# Nanobody variants against a DUF2218 protein

The target was a DUF2218 domain-containing protein from Acidisoma.

Target sequence: MTETVLTIAAGAEARWPTAMPARYMGQLCKHFAHRLRVTLNEKDGSIDFDTGRCVLQAESDVLVMRVEAVSEAELPRLQRVVLSHLQRFAFREMTEADLAAIAWVKA

Starting nanobody, numbered sequentially along the chain: EVQLVESGGGLVQPGRSLTLSCAASGSISSNGWAGWYRQAPGKQRELVAAILEDTPDYADSVKGRFTISRDNAKNSIYLQMNSLRPEDTALYYCARDNEINWDERYWGQGTQVTVSS

Predicted structure:
Amino acid sequence: MTETVLTIAAGAEARWPTAMPARYMGQLCKHFAHRLRVTLNEKDGSIDFDTGRCVLQAESDVLVMRVEAVSEAELPRLQRVVLSHLQRFAFREMTEADLAAIAWVKA
Amino acid sequence: EVQLVESGGGLVQPGRSLTLSCAASGSISSNGWAGWYRQAPGKQRELVAAILEDTPDYADSVKGRFTISRDNAKNSIYLQMNSLRPEDTALYYCARDNEINWDERYWGQGTQVTVSS
């Protein structure tokens, strides 16, 4: 039996300082788990989107978010999806200006 | 297509209560993110209450006075606003995630709440 594998052509990583990285990782994963394949462990997780995926790591004081996409054109959309949901879950400590200041490093 | 319709706004005296309703028409997730925003004249729109699955969260300015809730049988979300103050005067908007096109949100047209003597 052959599994379907996405061919990744673009990726980027962002690091967001927070005292609660595991909480926000959990909220992101649980939000999408009803429609998408999700893994969630104590310190890492992943979300398989239709055109890419998000890989998450909860470090001590940092949420690490890596977004991977099938094309350079899709990468910004998946980045926007992940960050907009993060901001809504974290609205008490992340303003929209804070969201706009998050730096993505291409991989 | 999903449409959101807010209702329940009005003119009330300080200290009184109002309940806002937001009914969704169309297919929408029963456990997705939903929120209430408000925009006062000359100010930026702000998120005041949100709910994800069964867990609510609130801006500090309304915590303890406002309660968000969801009724999946009526495809609706509500905002119970108690102990209203003049600074709560704003146009209140309901928003819900578009779980088909994830970089979009559904928005209502808003319902006016005015708190004045």
């Amino acid at each position: 039996m052959t599994e379907t594998v996405l061919t990744i052509a673009a990726g980027a990583e962002a690091r967001w300082p927070t005292a609660m990285p595991a909480r926000y990782m959990g909220q992101l994963c649980k939000h999408f788990a009803h429609r998408l394949r999700v893994t969630l462990n104590e310190k890492d997780g992943s979300i398989d989107f239709d055109t890419g995926r998000c890989v998450l790591q909860a470090e001590s004081d940092v949420l690490v978010m890596r977004v991977e996409a099938v094309s350079e054109a899709e990468l910004p959309r998946l980045q926007r999806v992940v960050l907009s949901h993060l901001q809504r879950f974290a609205f008490r400590e992340m303003t929209e200006a804070d969201l706009a200041a998050i730096a993505w490093v291409k991989a | 297509e999903v449409q959101l319709v807010e209702s329940g706004g009005g003119l009330v005296q300080p200290g009184r209560s109002l309940t806002l309703s937001c009914a969704a028409s169309g297919s929408i997730s029963s456990n997705g993110w939903a929120g209430w925003y408000r925009q006062a004249p000359g100010k930026q729109r702000e998120l005041v209450a949100a709910i994800l699955e069964d867990t609510p969260d609130y801006a500090d300015s309304v915590k303890g006075r406002f309660t968000i809730s969801r009724d999946n049988a009526k495809n609706s979300i509500y905002l119970q606003m108690n102990s209203l103050r003049p600074e709560d005067t704003a146009l209140y908007y309901c928003a819900r995630d578009n779980e088909i096109n994830w970089d979009e949100r559904y928005w209502g047209q808003g319902t006016q709440v005015t708190v004045s003597s």

Plausible as they may seem, all structures and binding effects here were predicted, not measured.

## Round 1: Y58L

Y58, in the binder's CDR2, only grazed the target's loop residues F91 and R92. With leucine in its place, the variant scored level with the starting sequence, which remained the working design. L58 made a backbone hydrogen bond to target R92, and the aromatic ring had apparently contributed little.

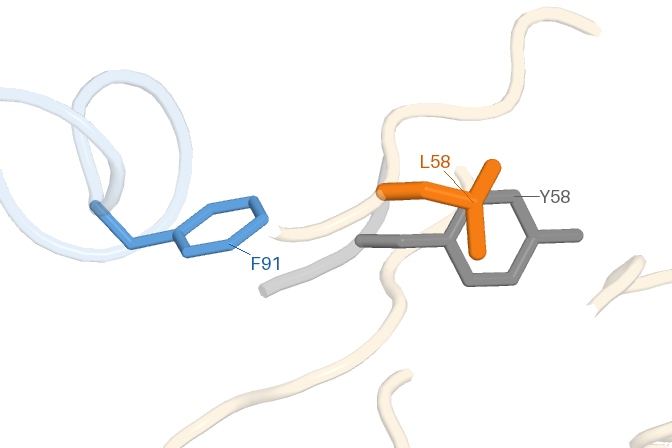
Y58L near target F91, with the old side chain in gray, the new one in orange and the target in blue. Here and below, any dashes link polar atoms that lie close in one sampled model; only those that persist from model to model count as bonds in the text.

## Round 2: W33D/E99Q

W33 in CDR1 lay against target R88 and F89. E99 in CDR3 rested on target R35, holding it with a salt bridge and a backbone hydrogen bond.

The double mutant scored below the working design and could not be placed reliably on the target. Losing a broad aromatic face could have been responsible, as could losing a charge pair, but the two effects could not be separated.

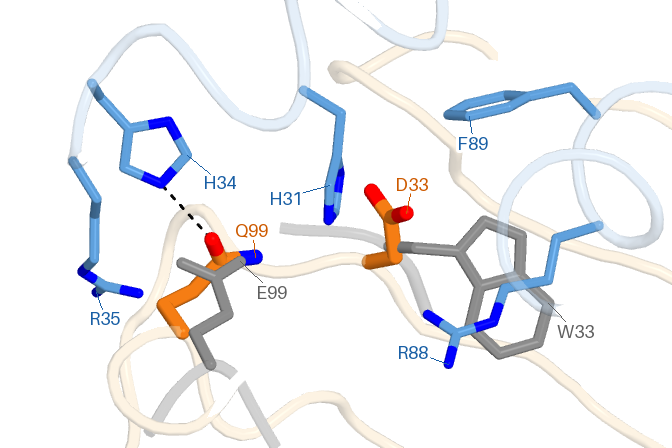
W33D/E99Q with target H31, H34, R35, R88 and F89.

## Round 3: D97Q

D97 in CDR3 hydrogen-bonded to target H31 and H85 and formed a salt bridge with R88, all three on helices. Glutamine at this position scored far below the working design.

There was no dependable pose to inspect. The mutation both removed a charge and lengthened the side chain, and one reading was that a longer, more flexible residue fitted poorly beside the histidines while offering nothing in place of aspartate's bonds.

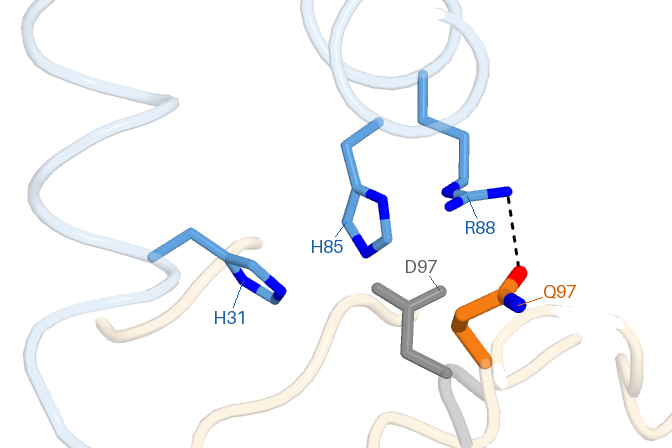
D97Q beside target H31, H85 and R88.

## Round 4: N31G

The binder's N31, in CDR1, had no consistent contact with the target. Cutting it back to glycine left the score essentially unchanged, and the mutation was not kept. Glycine found no partner either, as might be expected of a peripheral position. Binder D57 lost its close packing with target R92, at no evident cost.

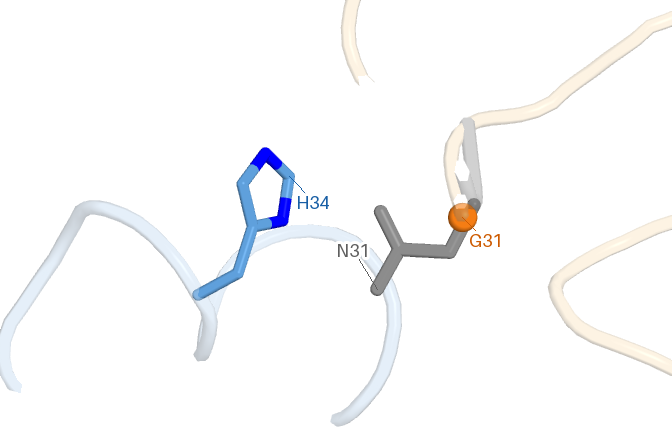
N31G near target H34.

## Round 5: D103N

D103 in CDR3 formed a salt bridge with R80 on a target helix. Asparagine kept nearly the same size and shape but removed the charge.

This variant fell far below the working design, and its position on the target became uncertain. Because the geometry of the side chain changed so little, the likeliest explanation was that the negative charge facing R80 mattered in its own right.

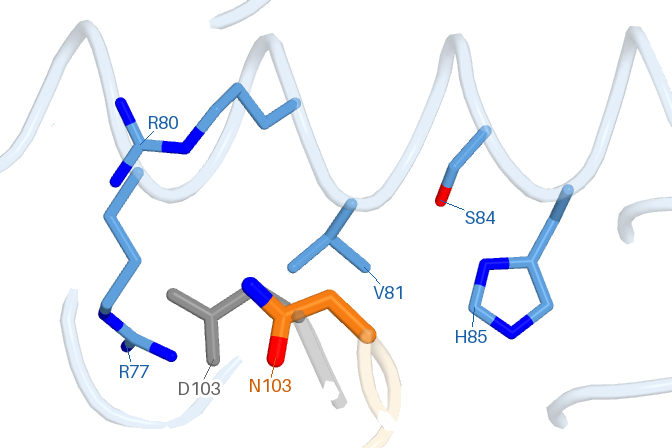
D103N with target R77, R80, V81, S84 and H85.

## Round 6: I100Q

I100 sat in CDR3 without any lasting contact with the target. Its glutamine variant scored on a par with the working design, so isoleucine stayed. Q100 brushed target R35, while the neighbouring binder residue E99 lost its salt bridge to that arginine. Either both changes were minor or they roughly cancelled.

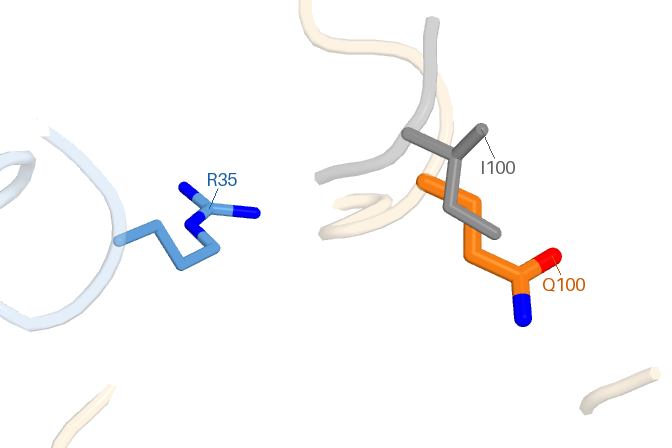
I100Q next to target R35.

## Round 7: N31Q/D57W

This round changed N31 in CDR1, which had no steady partner, together with D57 in CDR2, which sat against target F91 and R92 and formed a salt bridge with the latter.

The pair scored far below the working design and gave no trustworthy model of the complex. Suspicion fell on D57W, since it put a very large ring where a small residue met the target loop and since position 31 had tolerated glycine. Neither mutation was tested alone, however.

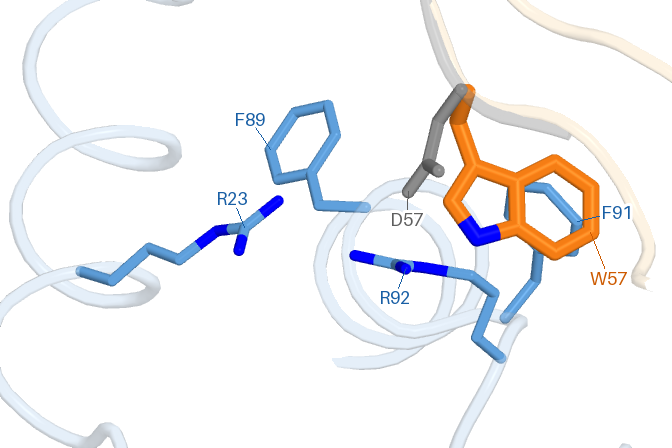
D57W laid onto the earlier design's pose, with target R23, F89, F91 and R92.

## Round 8: R105Q

R105, near the end of CDR3, lay against target R88, bringing two positive charges close together. Replacing it with glutamine gave a variant that scored above the working design and took its place.

Q105 still leaned on R88. Glutamine is long enough to keep such a contact but carries no charge, so the gain in predicted binding probably came from relieving repulsion.

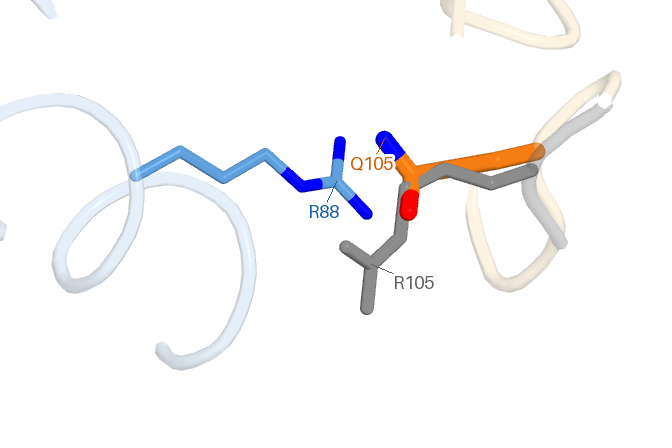
R105Q beside target R88.

## Round 9: D97Y

In the new working design, binder D97 rested on target H31, hydrogen-bonded to H31 and H85, and paired with R88. Tyrosine scored below it and was set aside.

The ring touched all three residues and hydrogen-bonded to the backbone of target S84. Elsewhere, binder Y37 reached target R88 and binder D57 gained a salt bridge to target R23, while E99 lost its packing with target R35. These contacts did not readily explain the drop, though making room for the ring may have strained the fit.

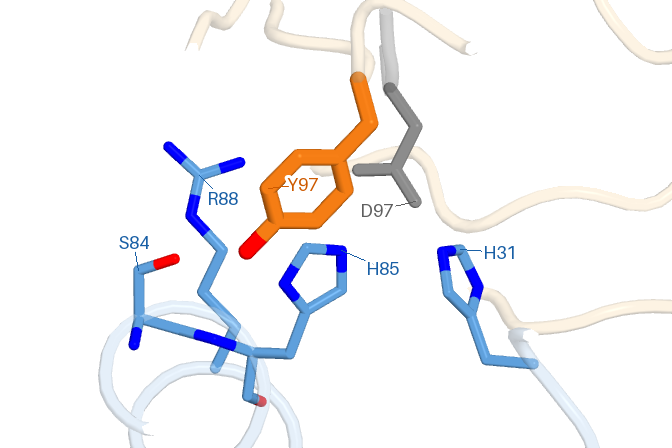
D97Y among target H31, S84, H85 and R88.

## Round 10: D97R

The same CDR3 aspartate, with its bonds to target H31, H85 and R88, was next changed to arginine. The score dropped far below that of the working design, and no convincing pose emerged.

Like glutamine, arginine was probably too long and flexible for the site, and it also brought a positive charge toward R88. Tyrosine may have suffered less than either because its ring made compensating contacts.

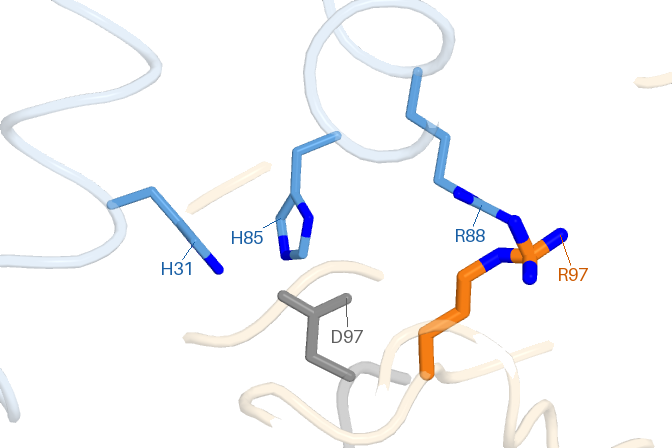
D97R with target H31, H85 and R88.

## Round 11: L52T

L52 in CDR2 nestled among target Q27, H31 and F89. The shorter, more polar threonine scored below the working design, and leucine was retained.

T52 reached only F89, and binder D97 lost its hydrogen bond to target H85. Position 52 seemed to need enough nonpolar bulk to span the patch between H31 and F89, which may also have steadied the contacts nearby.

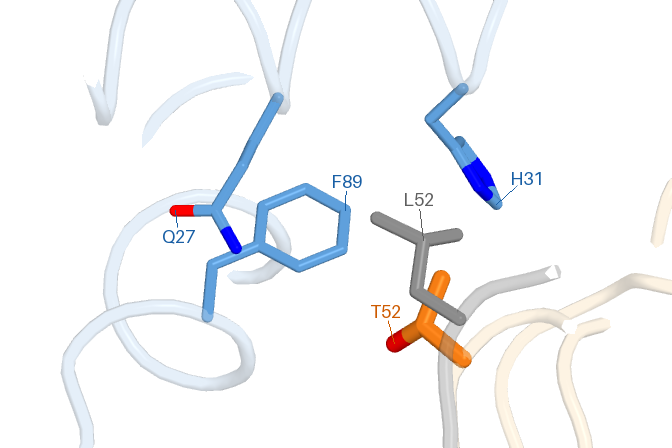
L52T facing target Q27, H31 and F89.

## Round 12: E53D

E53 in CDR2 ran alongside target K30 and formed a salt bridge with it. Shortening it to aspartate made no real difference to the score, and the working design stood. D53 lost the packing but kept the salt bridge, suggesting that side-chain length mattered little as long as the acid could reach the lysine.

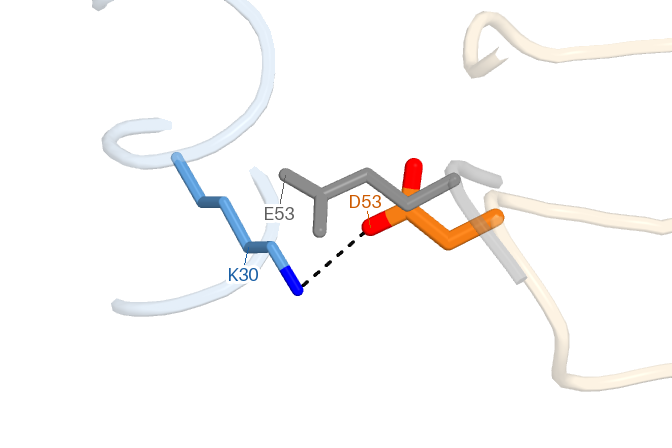
E53D beside target K30.

## Round 13: D57Y

D57, the CDR2 residue seated against target F91 and salt-bridged to R92, was now mutated on its own. With tyrosine there, the binder scored far below the working design and had no well-defined placement.

The result echoed the tryptophan-containing pair in round 7. A bulky aromatic residue may not have fitted against this loop, although this round alone could not distinguish added size from lost charge.

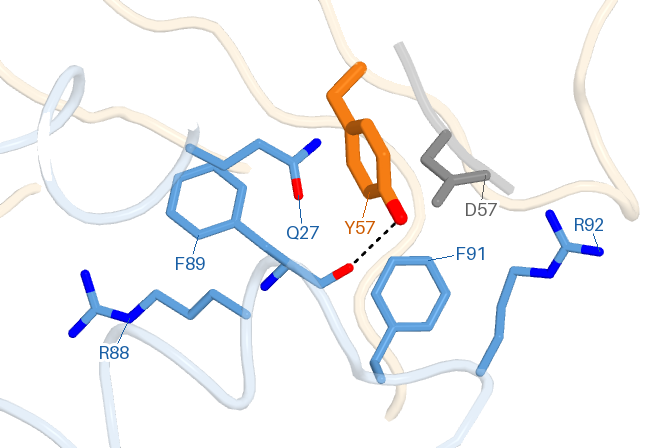
D57Y with target Q27, R88, F89, F91 and R92.

## Round 14: D97P

Proline replaced binder D97, removing the carboxylate that bonded to target H31, H85 and R88. The variant scored above the working design and was carried forward, with Q105 already in place.

P97 itself only rested against H31, but other contacts shifted. W102 in CDR3 gained packing with target H31 and a backbone hydrogen bond to H85, while letting go of L36. Binder N31 added a backbone hydrogen bond to target H34.

Proline is compact and restricts the backbone, so it plausibly held CDR3 in a shape that presented W102 well. The charge at 97 was evidently dispensable, and the poor showing of glutamine, tyrosine and arginine looked more like a matter of fit and loop shape.

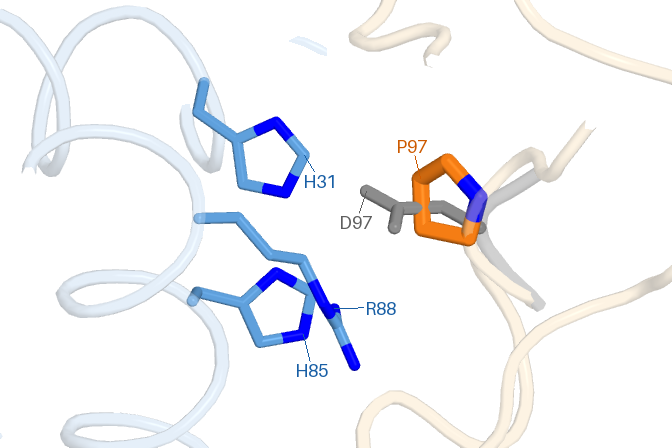
D97P near target H31, H85 and R88.

## Round 15: L52F/I100E

L52 in CDR2 contacted target Q27, H31 and F89, whereas I100 in CDR3 still had no regular partner. Mutating both lifted the score above the working design, and the double mutant succeeded it.

F52 kept H31 and F89 and touched target K30 instead of Q27. E100 only skimmed target R35. Binder E99 lost its salt bridge to R35 but gained packing and a hydrogen bond with target H34, which binder N31 released, and W102 regained target L36.

A larger nonpolar residue at 52 agreed with the lesson of L52T, and an extra acid could have suited this basic surface. Since the mutations arrived together, neither could be given the credit.

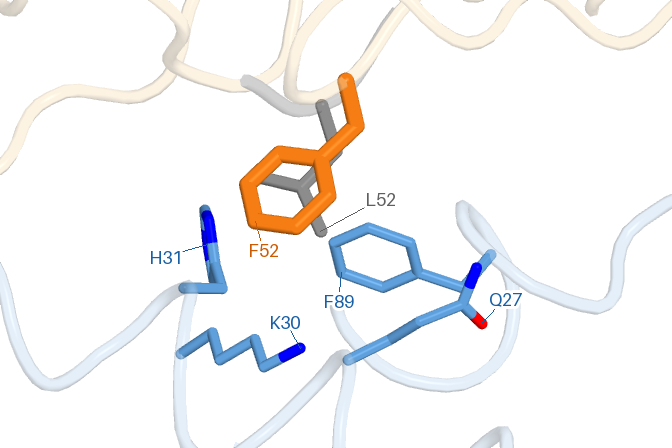
L52F with target Q27, K30, H31 and F89.

## Round 16: W33D/E99S

W33 in CDR1 still covered target R88 and F89, and E99 in CDR3 now lay along target H34 and R35, hydrogen-bonded to the histidine. Exchanging both for small polar residues put the variant far below the working design.

D33 hydrogen-bonded to target H31 but did not replace the tryptophan's packing, and S99 hardly reached R35. Binder F52 shifted from target K30 and H31 toward R88, W102 traded target H31 for F49, and binder N31 met target H34. Removing two substantial side chains appeared to have unsettled the wider interface. Both variants containing W33D had lost ground, but each had also changed E99.

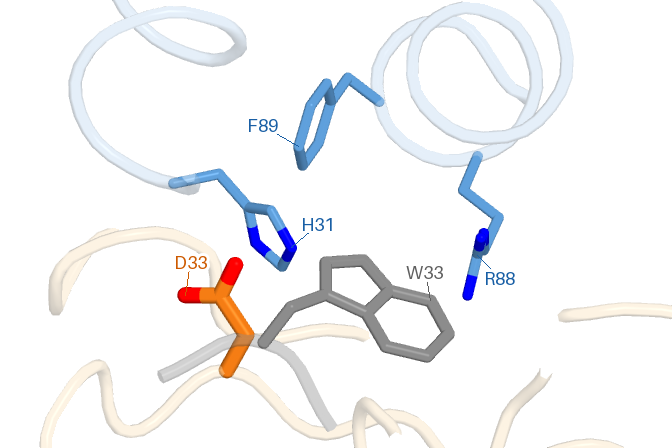
W33D with target H31, R88 and F89.

## Round 17: F52E/E99Y

Here an acid replaced the CDR2 ring that touched target K30, H31 and F89, and a ring replaced the CDR3 acid that touched target H34 and R35. The combination scored below the working design and was dropped.

E52 hydrogen-bonded to target Q27 but, like threonine earlier, retained packing only with F89. Y99 spread over target H31, H34 and R35 without the hydrogen bond to H34, and binder W102 lost its backbone bond to target H85. Reduced nonpolar coverage at 52 was a reasonable explanation, though Y99 could have shared the blame.

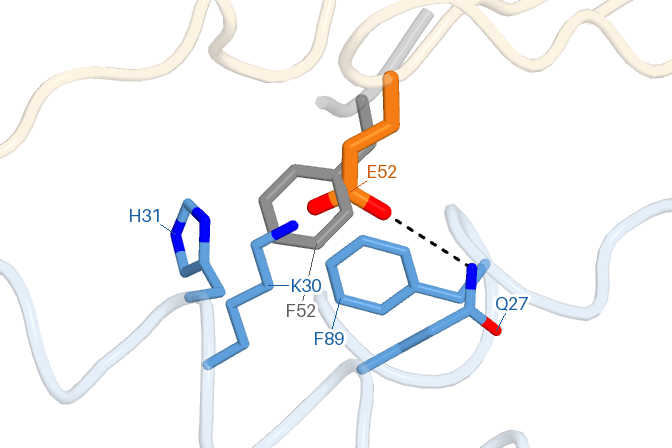
F52E facing target Q27, K30, H31 and F89.

## Round 18: D57N

Binder D57, still tucked against target F91 and paired with R92, was changed to its neutral counterpart. Asparagine scored about even with the working design, which kept aspartate.

N57 lost the salt bridge, stayed in contact with both loop residues and hydrogen-bonded to the backbone of target F89. Set beside D57Y, this suggested that a small polar shape mattered more here than charge. The same substitution had been very costly at 103, so two salt bridges in one interface were not equally replaceable.

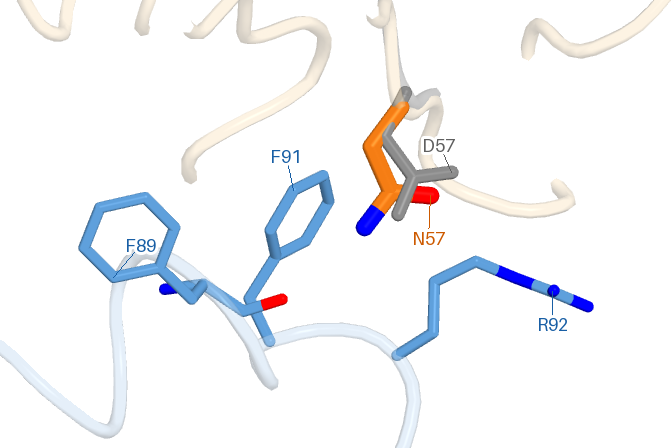
D57N beside target F89, F91 and R92.

## Round 19: S30Q/Q105R

The binder's S30, in CDR1, had no persistent target contact, while Q105 in CDR3 leaned on target R88. With glutamine at 30 and arginine back at 105, the variant scored level with the working design and was not adopted.

Q30 found no partner. R105 again sat close to the like-charged R88, but this time it also formed a salt bridge with target E96. That bridge may have offset the repulsion inferred in round 8, although an effect of S30Q could not be excluded.

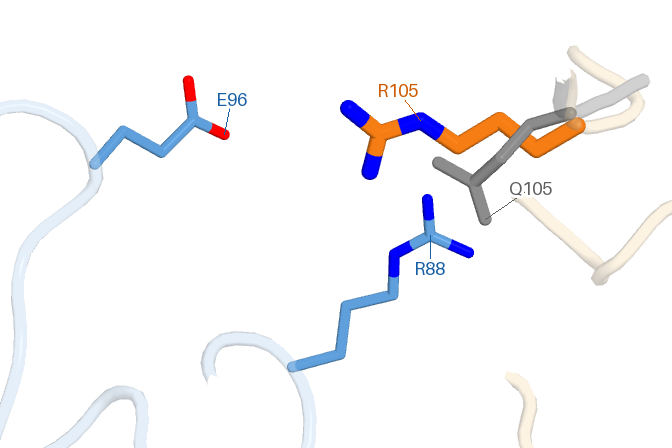
Q105R with target R88 and E96.

## The final design and what the predictions favored

The best design carried L52F/D97P/I100E/R105Q. It scored far above the starting nanobody, and its interface was modelled with confidence.

Final sequence: EVQLVESGGGLVQPGRSLTLSCAASGSISSNGWAGWYRQAPGKQRELVAAIFEDTPDYADSVKGRFTISRDNAKNSIYLQMNSLRPEDTALYYCARPNEENWDEQYWGQGTQVTVSS

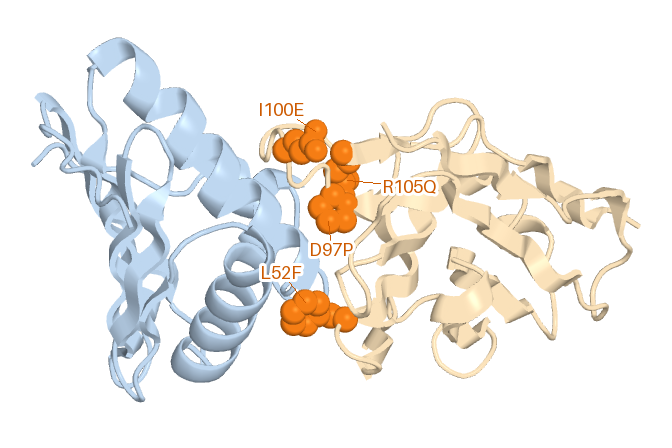
The final complex, with the target in pale blue, the binder in pale orange and the side chains that differ from the start as orange spheres.

The target offered a largely helical surface where aromatic residues and histidines lay among basic side chains. The predictions favored covering it with large nonpolar groups: binder W33 on target R88 and F89, F52 across K30, H31 and F89, and W102 among H31, F32, R35, L36, V81 and H85. Framework L47 added a contact with target F91. W102 and L47 were never mutated and W33 never alone, so their importance rested wholly or partly on the modelled structures.

Around those rings, the predictions favored an acid at binder position 103 facing target R80, a small polar residue at 57 against target F91 and R92, and a compact residue at 97, with proline the best of those tried. Glutamate at 99 lay along target H34 and R35, and neutral glutamine suited 105 beside R88, though arginine was tolerated in a variant where it also reached target E96. Binder positions 30, 31, 53, 58 and 100 appeared more forgiving.

The changes to avoid, as far as predicted binding went, were neutralizing 103, putting bulky rings at 57, placing long or large side chains at 97, making 52 small or polar, and stripping away W33 and E99 together.